An aspartate in a loop of the target, an iron-sulfur cluster assembly accessory protein from Hyphomicrobiales, hydrogen-bonds to the backbone of the nanobody (VHH) studied here. Nearby, a strand and a helical stretch expose phenylalanines and methionines. All structures and binding effects described below are computed predictions, not experimental findings.

Target sequence: MNFTLTPAATKFIRMMIRADGDASSGFRLAVSPGGCSGLAADISVRKEPAAGEAVVERNGVKLFLPAESRILLDGVTIDFADTPSQTGLVFKDPKQVSCSSH

Starting nanobody: EVQLVESGGGLVQPGRSLTLSCAASGFLVRFANIGWYRQAPGKQRELVAAIGVLGITYADSVKGRFTISRDNAKNSIYLQMNSLRPEDTALYYCAARDVRRSNEKYWGQGTQVTVSS

The predicted pose of the binder on its target:
Amino acid sequence: MNFTLTPAATKFIRMMIRADGDASSGFRLAVSPGGCSGLAADISVRKEPAAGEAVVERNGVKLFLPAESRILLDGVTIDFADTPSQTGLVFKDPKQVSCSSH
Amino acid sequence: EVQLVESGGGLVQPGRSLTLSCAASGFLVRFANIGWYRQAPGKQRELVAAIGVLGITYADSVKGRFTISRDNAKNSIYLQMNSLRPEDTALYYCAARDVRRSNEKYWGQGTQVTVSS
């Protein structure tokens, strides 16, 4: 599974794991199609992966990825926006076609 | 339930200082982008200062005079306003986006700051 985790996203995920979990915890990242908004995400810190979730390590942090998320994240750069207008994980997906809302 | 409660506004003379407070509930300020906006009569609402997970942003008009800070234990943010000018007169709002939940923006009711002789 080829995806990139930026330093900003890594720092955020590490902070979340430290705040909500322990040494064995991982960051569950459930992504789904978000239409013209790109990928949407449901995030949480879990002690163990659920059935069917893969454990993937990036930049020293443990991610728990459902099957659909593993498919959707291929080739994606996961970044973190920390501005007044946009706050949270940002998915830069080269597969996403620019769309005019219909 | 998310709530943002501002306090500390008032009438002050030019050149004086004032500290605004915003107490948050229903989310953790540590995992939010939270800050201050202001709206003067006849003007659009504008960002004053915000403190996020990774950093701080200031409007150019307040740099060097205003300082935003965060107290995670009290789940609150503060705006220290020094060298106040009549053009800082506005209704000041606390607003936040919680990065751990849906990315909705929450607003307080505002606190009035009036800088006049």
């Amino acid at each position: 599974m080829n995806f990139t985790l930026t330093p900003a996203a890594t720092k955020f995920i590490r902070m979340m794991i430290r705040a909500d979990g322990d040494a064995s915890s991982g960051f569950r990242l459930a992504v789904s199609p978000g239409g013209c908004s790109g990928l949407a995400a449901d995030i949480s810190v879990r002690k163990e992966p659920a059935a069917g979730e893969a454990v993937v390590e990036r930049n020293g942090v443990k991610l728990f990825l459902p099957a659909e998320s593993r498919i959707l994240l291929d080739g994606v750069t996961i970044d973190f926006a920390d501005t007044p207008s946009q706050t949270g994980l940002v998915f830069k997906d080269p597969k996403q076609v620019s769309c005019s809302s219909h | 339930e998310v709530q943002l409660v501002e306090s500390g506004g008032g009438l002050v003379q030019p050149g004086r200082s004032l500290t605004l407070s915003c107490a948050a509930s229903g989310f953790l300020v540590r995992f939010a982008n939270i800050g201050w906006y202001r709206q003067a009569p006849g003007k659009q609402r504008e960002l004053v200062a915000a403190i996020g997970v990774l950093g701080i942003t200031y409007a150019d008009s307040v740099k060097g005079r205003f300082t935003i800070s965060r107290d995670n234990a009290k789940n609150s943010i503060y705006l220290q306003m020094n060298s106040l000018r009549p053009e800082d007169t506005a209704l000041y709002y606390c607003a936040a986006r919680d990065v751990r939940r849906s990315n909705e923006k929450y607003w307080g009711q505002g606190t009035q700051v009036t800088v006049s002789s």

That aspartate is target D82, and it meets the binder's CDR2 loop, while CDR1 and CDR3 reach both the target's helical surface and the loop around T87. Each mutant is compared with the reference, the best design so far, beginning with the starting nanobody. All changes are made in the binder.

Problem: R100 in CDR3 lies against target M16 and forms a salt bridge with D20. Explain briefly how R100L changes binding.

Solution: It leaves predicted binding about as is, so the reference stays. Leucine gives up both contacts and reaches target I43. The new hydrophobic contact may offset what is lost.

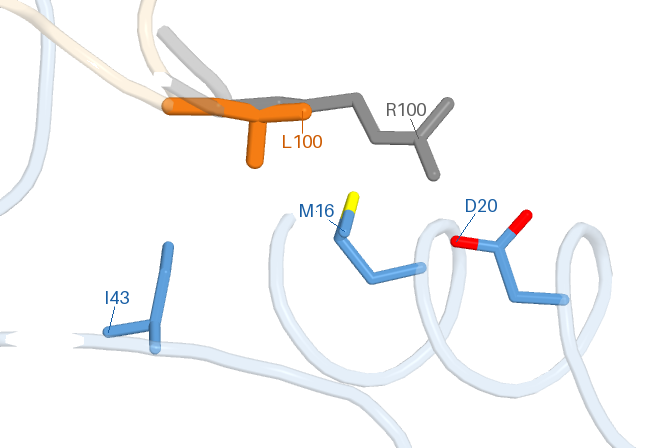
R100L near target M16, D20 and I43, with the old side chain gray, the new one orange and target residues blue. In every panel, a dashed line is a polar contact in that particular model; the text follows the consensus of the predictions, so the two can differ.

Problem: In CDR2, G52 grazes target D82, while L54 contacts A8, K11, F80 and D82 and bonds to D82 through its backbone. Does G52A/L54G bind less well than the reference?

Solution: Yes, it is predicted to bind far less well and is dropped. No reliable bound structure emerges. Removing leucine may empty a hydrophobic patch, and alanine may crowd the aspartate, but the effects cannot be separated.

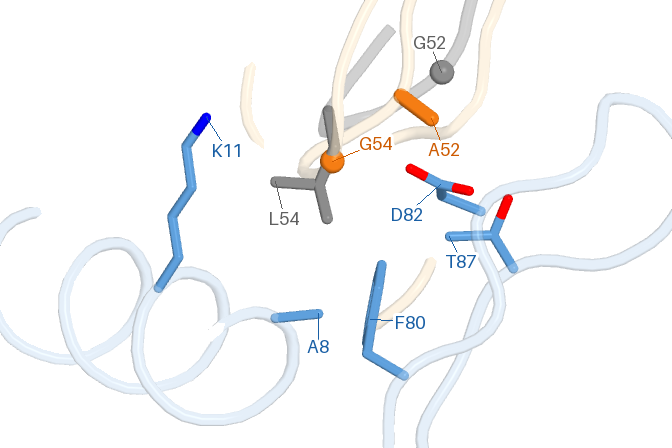
G52A/L54G with target A8, K11, F80, D82 and T87.

Problem: In CDR1, F31 rests on target M15, M16 and A19, and N33 on T87. Would F31Y/N33T strengthen the grip?

Solution: No, the predicted grip weakens, and neither change is kept. The mutant's placement is uncertain, so contacts cannot show whether the added ring hydroxyl or the branched threonine is responsible.

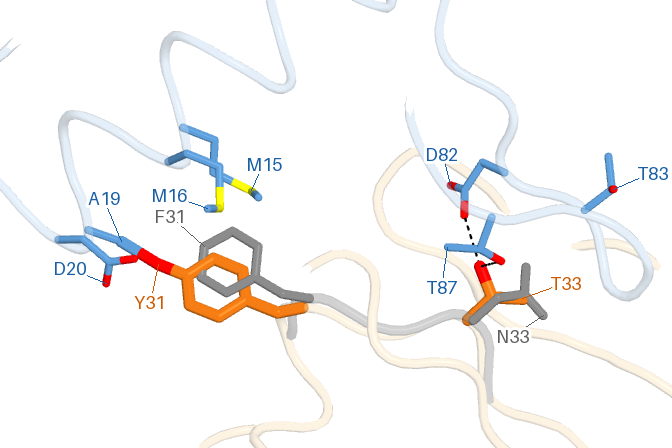
F31Y/N33T with target residues including M15, M16, D20 and T87.

Problem: L54 covers target A8, K11, F80 and D82, while R97 in CDR3 touches T87 and hydrogen-bonds to the P84 backbone. How does L54N/R97S change binding?

Solution: It erodes predicted binding, and the reference stands. The complex cannot be modelled with confidence. Polar asparagine may suit the hydrophobic patch poorly, or serine may be too short to reach the target loop.

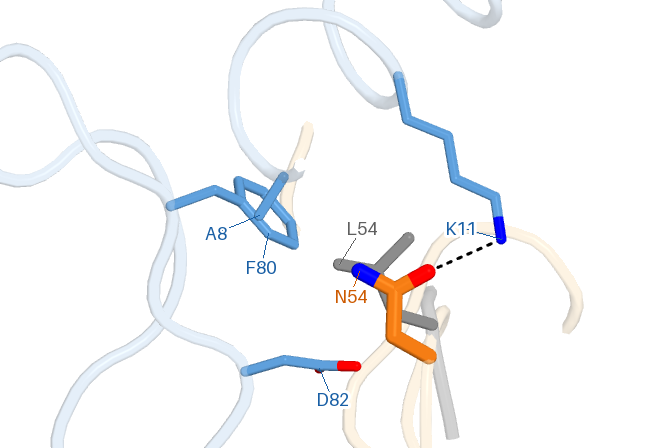
L54N beside target A8, K11, F80 and D82.

Problem: L54F alone puts an aromatic ring where leucine meets target A8, K11, F80 and D82. Does this mutant bind less well than the reference?

Solution: No, it is predicted to bind better and becomes the reference. F54 keeps target K11, F80 and the backbone bond to D82, while its packing shifts from A8 and D82 to F12 and M15. The larger ring probably fills this hydrophobic patch more completely.

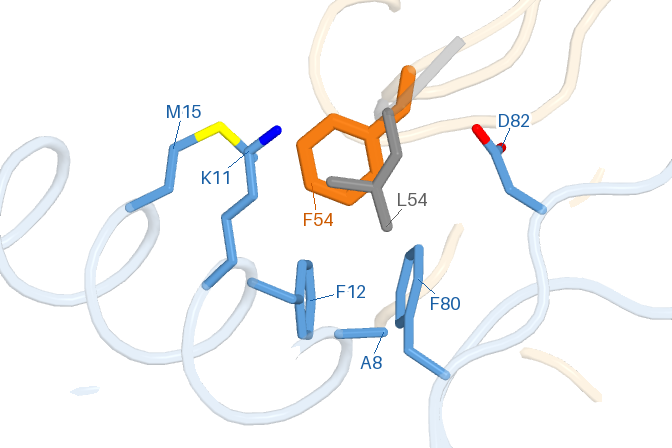
L54F among target A8, K11, F12, M15, F80 and D82.

Problem: N33 now hydrogen-bonds to the backbone of target D82 and T83 and contacts T83, P84 and T87. Would N33S tighten the binder's hold?

Solution: No, the modelled hold loosens, so asparagine stays. Serine touches and hydrogen-bonds to target T87 only. Binder F54 gains contact with target D82, and binder T57 with target P84, but these apparently cannot replace the longer amide's reach to the loop backbone.

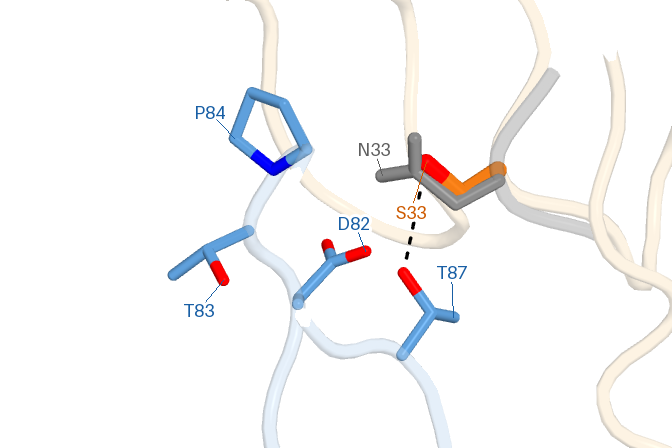
N33S beside target D82, T83, P84 and T87.

Problem: In CDR2, V53 and F54 share target M15 and F80, F54 also meets K11 and F12, and both backbones bond to D82. What does V53Y/F54E do to binding?

Solution: It sharply erodes predicted binding and is set aside. No dependable binding geometry is found. A carboxylate in a hydrophobic patch is likely costly, and tyrosine may be too bulky for valine's place.

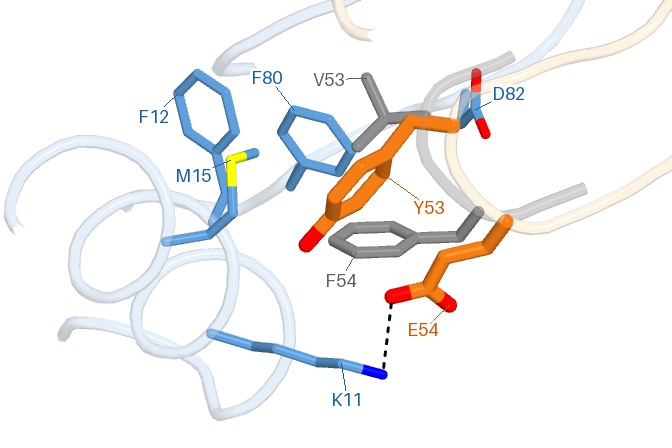
V53Y/F54E with target K11, F12, M15, F80 and D82.

Problem: In the current reference, R100 lies along target M16 and I43. Does the R100F mutant bind less well?

Solution: No, its computed binding is better, and R100F is carried forward. Phenylalanine touches the same residues, although binder V99 loses contact with target T87. A broad ring may cover this nonpolar surface better than arginine does, whereas the smaller leucine reached only I43.

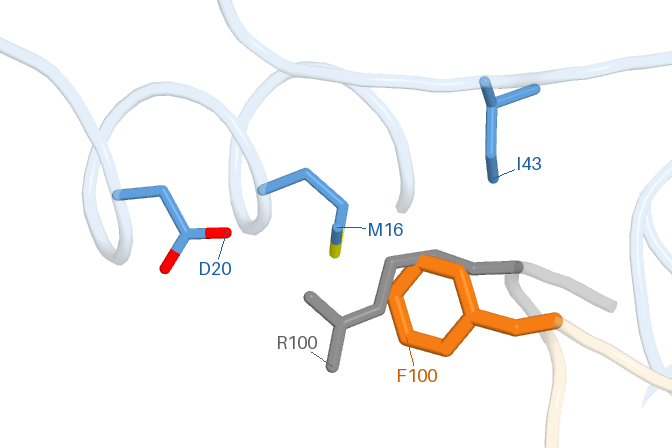
R100F near target M16, D20 and I43.

Problem: In CDR3, D98 only brushes target T87, and K105 only brushes P84. Would D98A/K105V strengthen the grip?

Solution: No, the predicted grip is far weaker, and the reference is unchanged. A98 remains marginal and V105 has no lasting target contact. Elsewhere, binder N33, R97 and F100 lose their packing against target P84, T87 and M16, respectively. One or both replaced residues may therefore help hold CDR3 in shape.

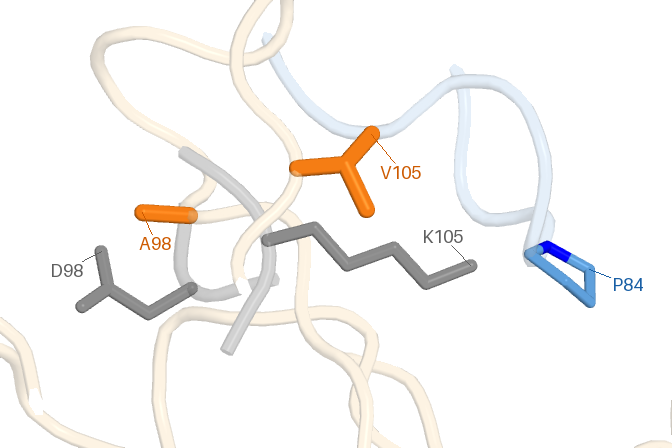
D98A/K105V with target P84.

Problem: G52 sits at the edge of target D82, and F100 covers M16 and I43. Explain briefly how G52R/F100H changes binding.

Solution: It greatly erodes computed binding and is not kept. R52 presses against target D82, while H100 retains only I43. Binder R30 gains a salt bridge to target D20, but binder N33 and V99 lose packing against target T83 and F80. Arginine in glycine's small space may displace the loops, though neither change is tested alone.

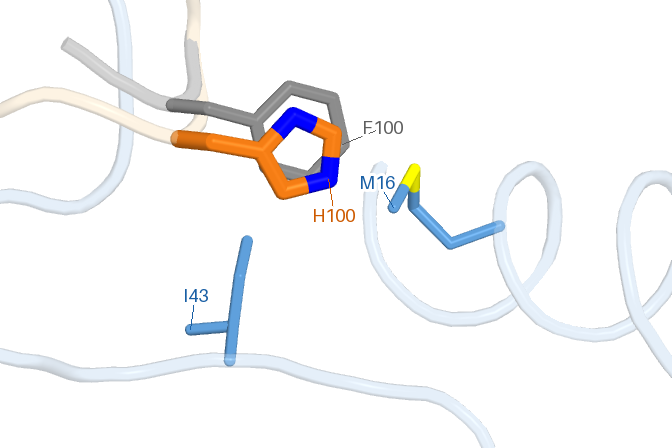
F100H beside target M16 and I43.

Problem: G55 in CDR2 now makes only slight contact with target D82. R97 hydrogen-bonds to the backbone of target P84 and S85 and lies against S85 and T87. Does G55T/R97I bind less well than the reference?

Solution: No, it is predicted to bind better and becomes the reference. T55 nestles against target D82, hydrogen-bonding with both its backbone and its side chain. I97 keeps arginine's packing without its hydrogen bonds. Target P84 loses binder N33 but gains contact with binder A50 and a backbone bond from binder K105. Threonine's hydroxyl plausibly suits the aspartate, though either change could drive the gain.

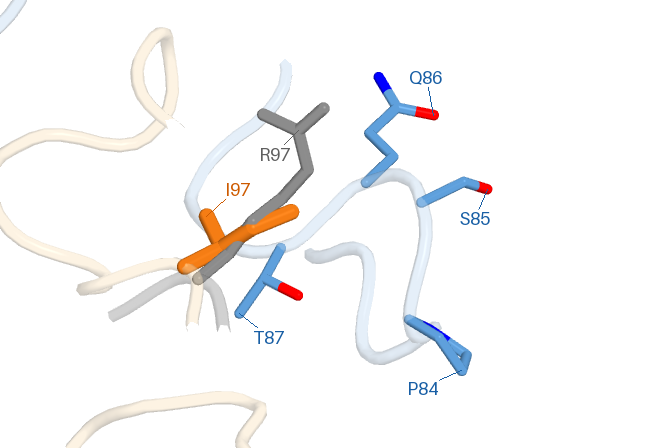
R97I beside target P84, S85, Q86 and T87.

Problem: N33 contacts target T83 and T87 and bonds to the T83 backbone, while K105 bonds to the P84 backbone. Would N33H/K105F firm up the grip?

Solution: No, the modelled grip weakens greatly, and both changes are discarded. The binder has no trustworthy placement. Phenylalanine cannot donate lysine's hydrogen bond, and histidine may fit poorly where the amide sat.

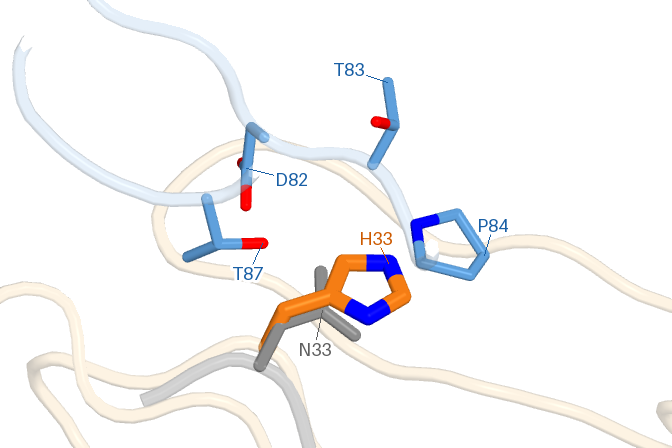
N33H with target D82, T83, P84 and T87.

Problem: V53 sits against target M15 and F80, with its backbone bonded to D82. How does V53Y alone affect binding?

Solution: It severely erodes predicted binding, so valine stays. Tyrosine keeps target F80 and the D82 bond but trades M15 for F12, and binder F31 also loses target M15. The large ring probably disturbs the packing around it, even though a ring is favored at the next position.

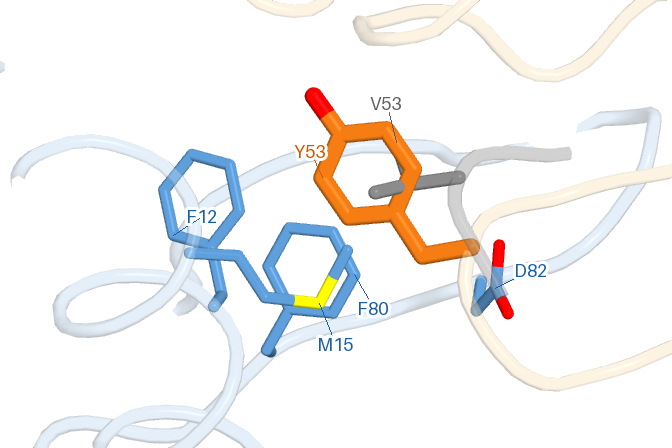
V53Y among target F12, M15, F80 and D82.

Problem: N33 and K105 hydrogen-bond to the target backbone at T83 and P84, respectively. Does N33D/K105Y bind less well than the reference?

Solution: Yes, far less well by prediction, and the reference holds. The new contacts are too uncertain to describe. Aspartate lacks asparagine's hydrogen-bond donor and may be repelled by target D82, but replacing lysine could matter as much.

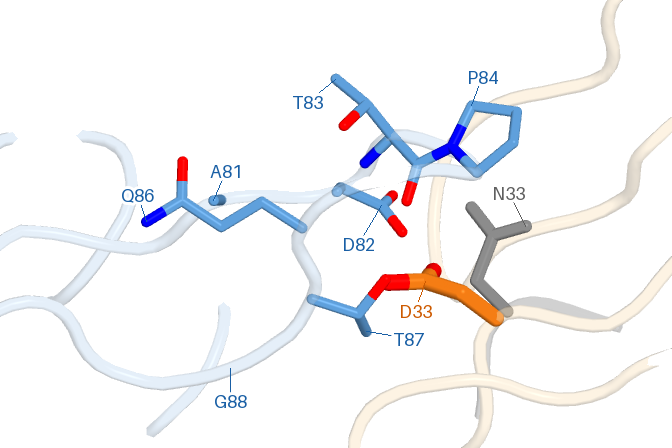
N33D overlaid on the reference, with the target stretch around D82, T83, P84 and T87.

Problem: A32 in CDR1 has only glancing contact with target T87. Would A32T strengthen the binder's hold?

Solution: No, the computed hold is weaker, and alanine is retained. Threonine is just as peripheral, so the contacts do not explain the result.

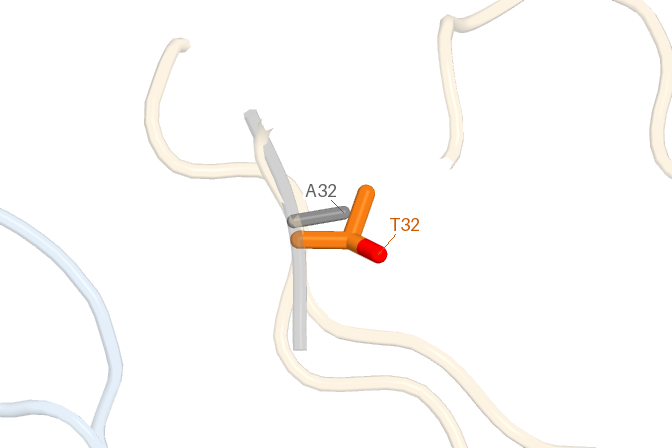
A32T, with no target residue near enough to be drawn.

Problem: R30 in CDR1 scarcely reaches target A19. Explain how R30M changes binding.

Solution: It leaves predicted binding roughly as is, and the reference remains. Methionine also just skims target A19, which suggests that this side chain contributes little to the interface.

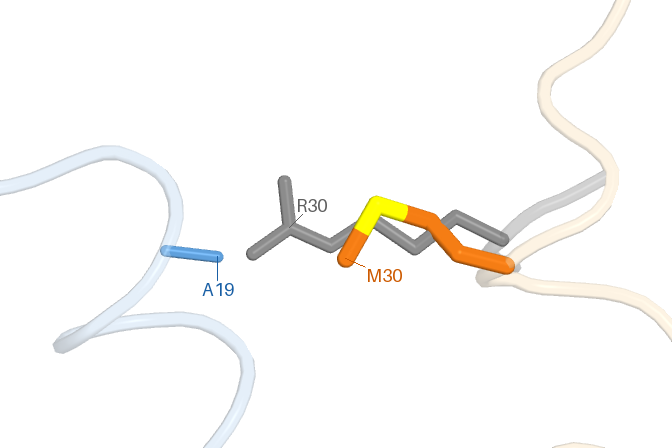
R30M near target A19.

Problem: F31 rests on target M15 and M16, and F100 on M16 and I43. Does F31Y/F100H bind less well than the reference?

Solution: No, it is predicted to bind far better, and both changes are kept. Y31 holds both target methionines and adds packing and a hydrogen bond with D20, while H100 touches only I43. The hydroxyl's bond to the carboxylate is an appealing explanation, but no mutant isolates it. Each change appeared earlier in a losing pair, so a pair's result need not apply to its members.

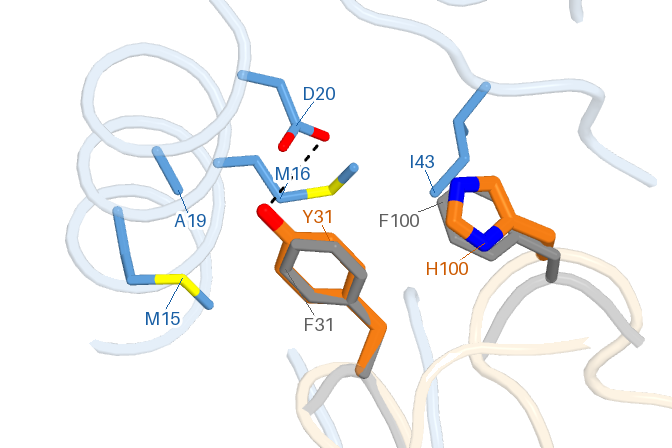
F31Y/F100H with target M15, M16, A19, D20 and I43.

The best design of the series is this mutant, F31Y/L54F/G55T/R97I/R100H relative to the start. It is predicted to bind far better than the starting nanobody, and its interface is modelled with confidence.

Final sequence: EVQLVESGGGLVQPGRSLTLSCAASGFLVRYANIGWYRQAPGKQRELVAAIGVFTITYADSVKGRFTISRDNAKNSIYLQMNSLRPEDTALYYCAAIDVHRSNEKYWGQGTQVTVSS

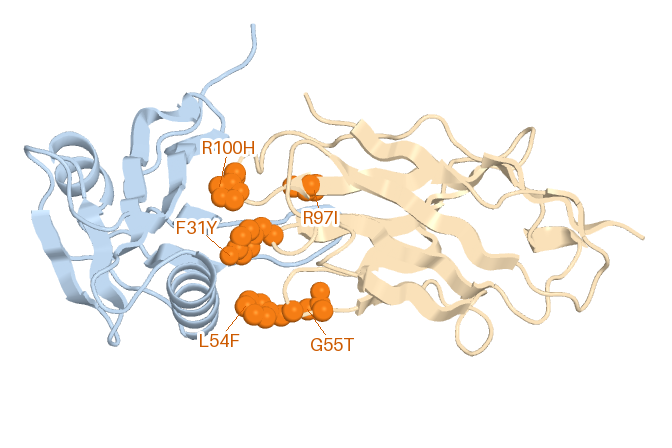
The whole final complex, with the target pale blue, the binder pale orange and side chains that differ from the start as orange spheres.

The predictions favor a binder that covers the target's hydrophobic patch with side chains of the right size. Binder position 54 does best with phenylalanine, against target K11, F12, M15 and F80, supported by compact valines at 53 and 99 that also meet F80. Along the helical surface, the favored combination is binder Y31, spanning target M15, M16 and D20, with a ring at 100 against target I43.

At the target loop, the predictions favor hydrogen bonding. The binder backbone at 53 to 55 and the T55 hydroxyl engage target D82, while the donors N33 and K105 reach the target backbone at T83 and P84. Nonpolar binder residues complete the fit, with L47 and A50 on target P84 and I97 on S85 and T87.

The predictions argue against tyrosine at binder position 53, serine at 33 and threonine at 32. With less certainty, because the changes came in pairs, they also discourage enlarging G52, putting glycine or a polar residue at 54, and other replacements of N33, D98 or K105.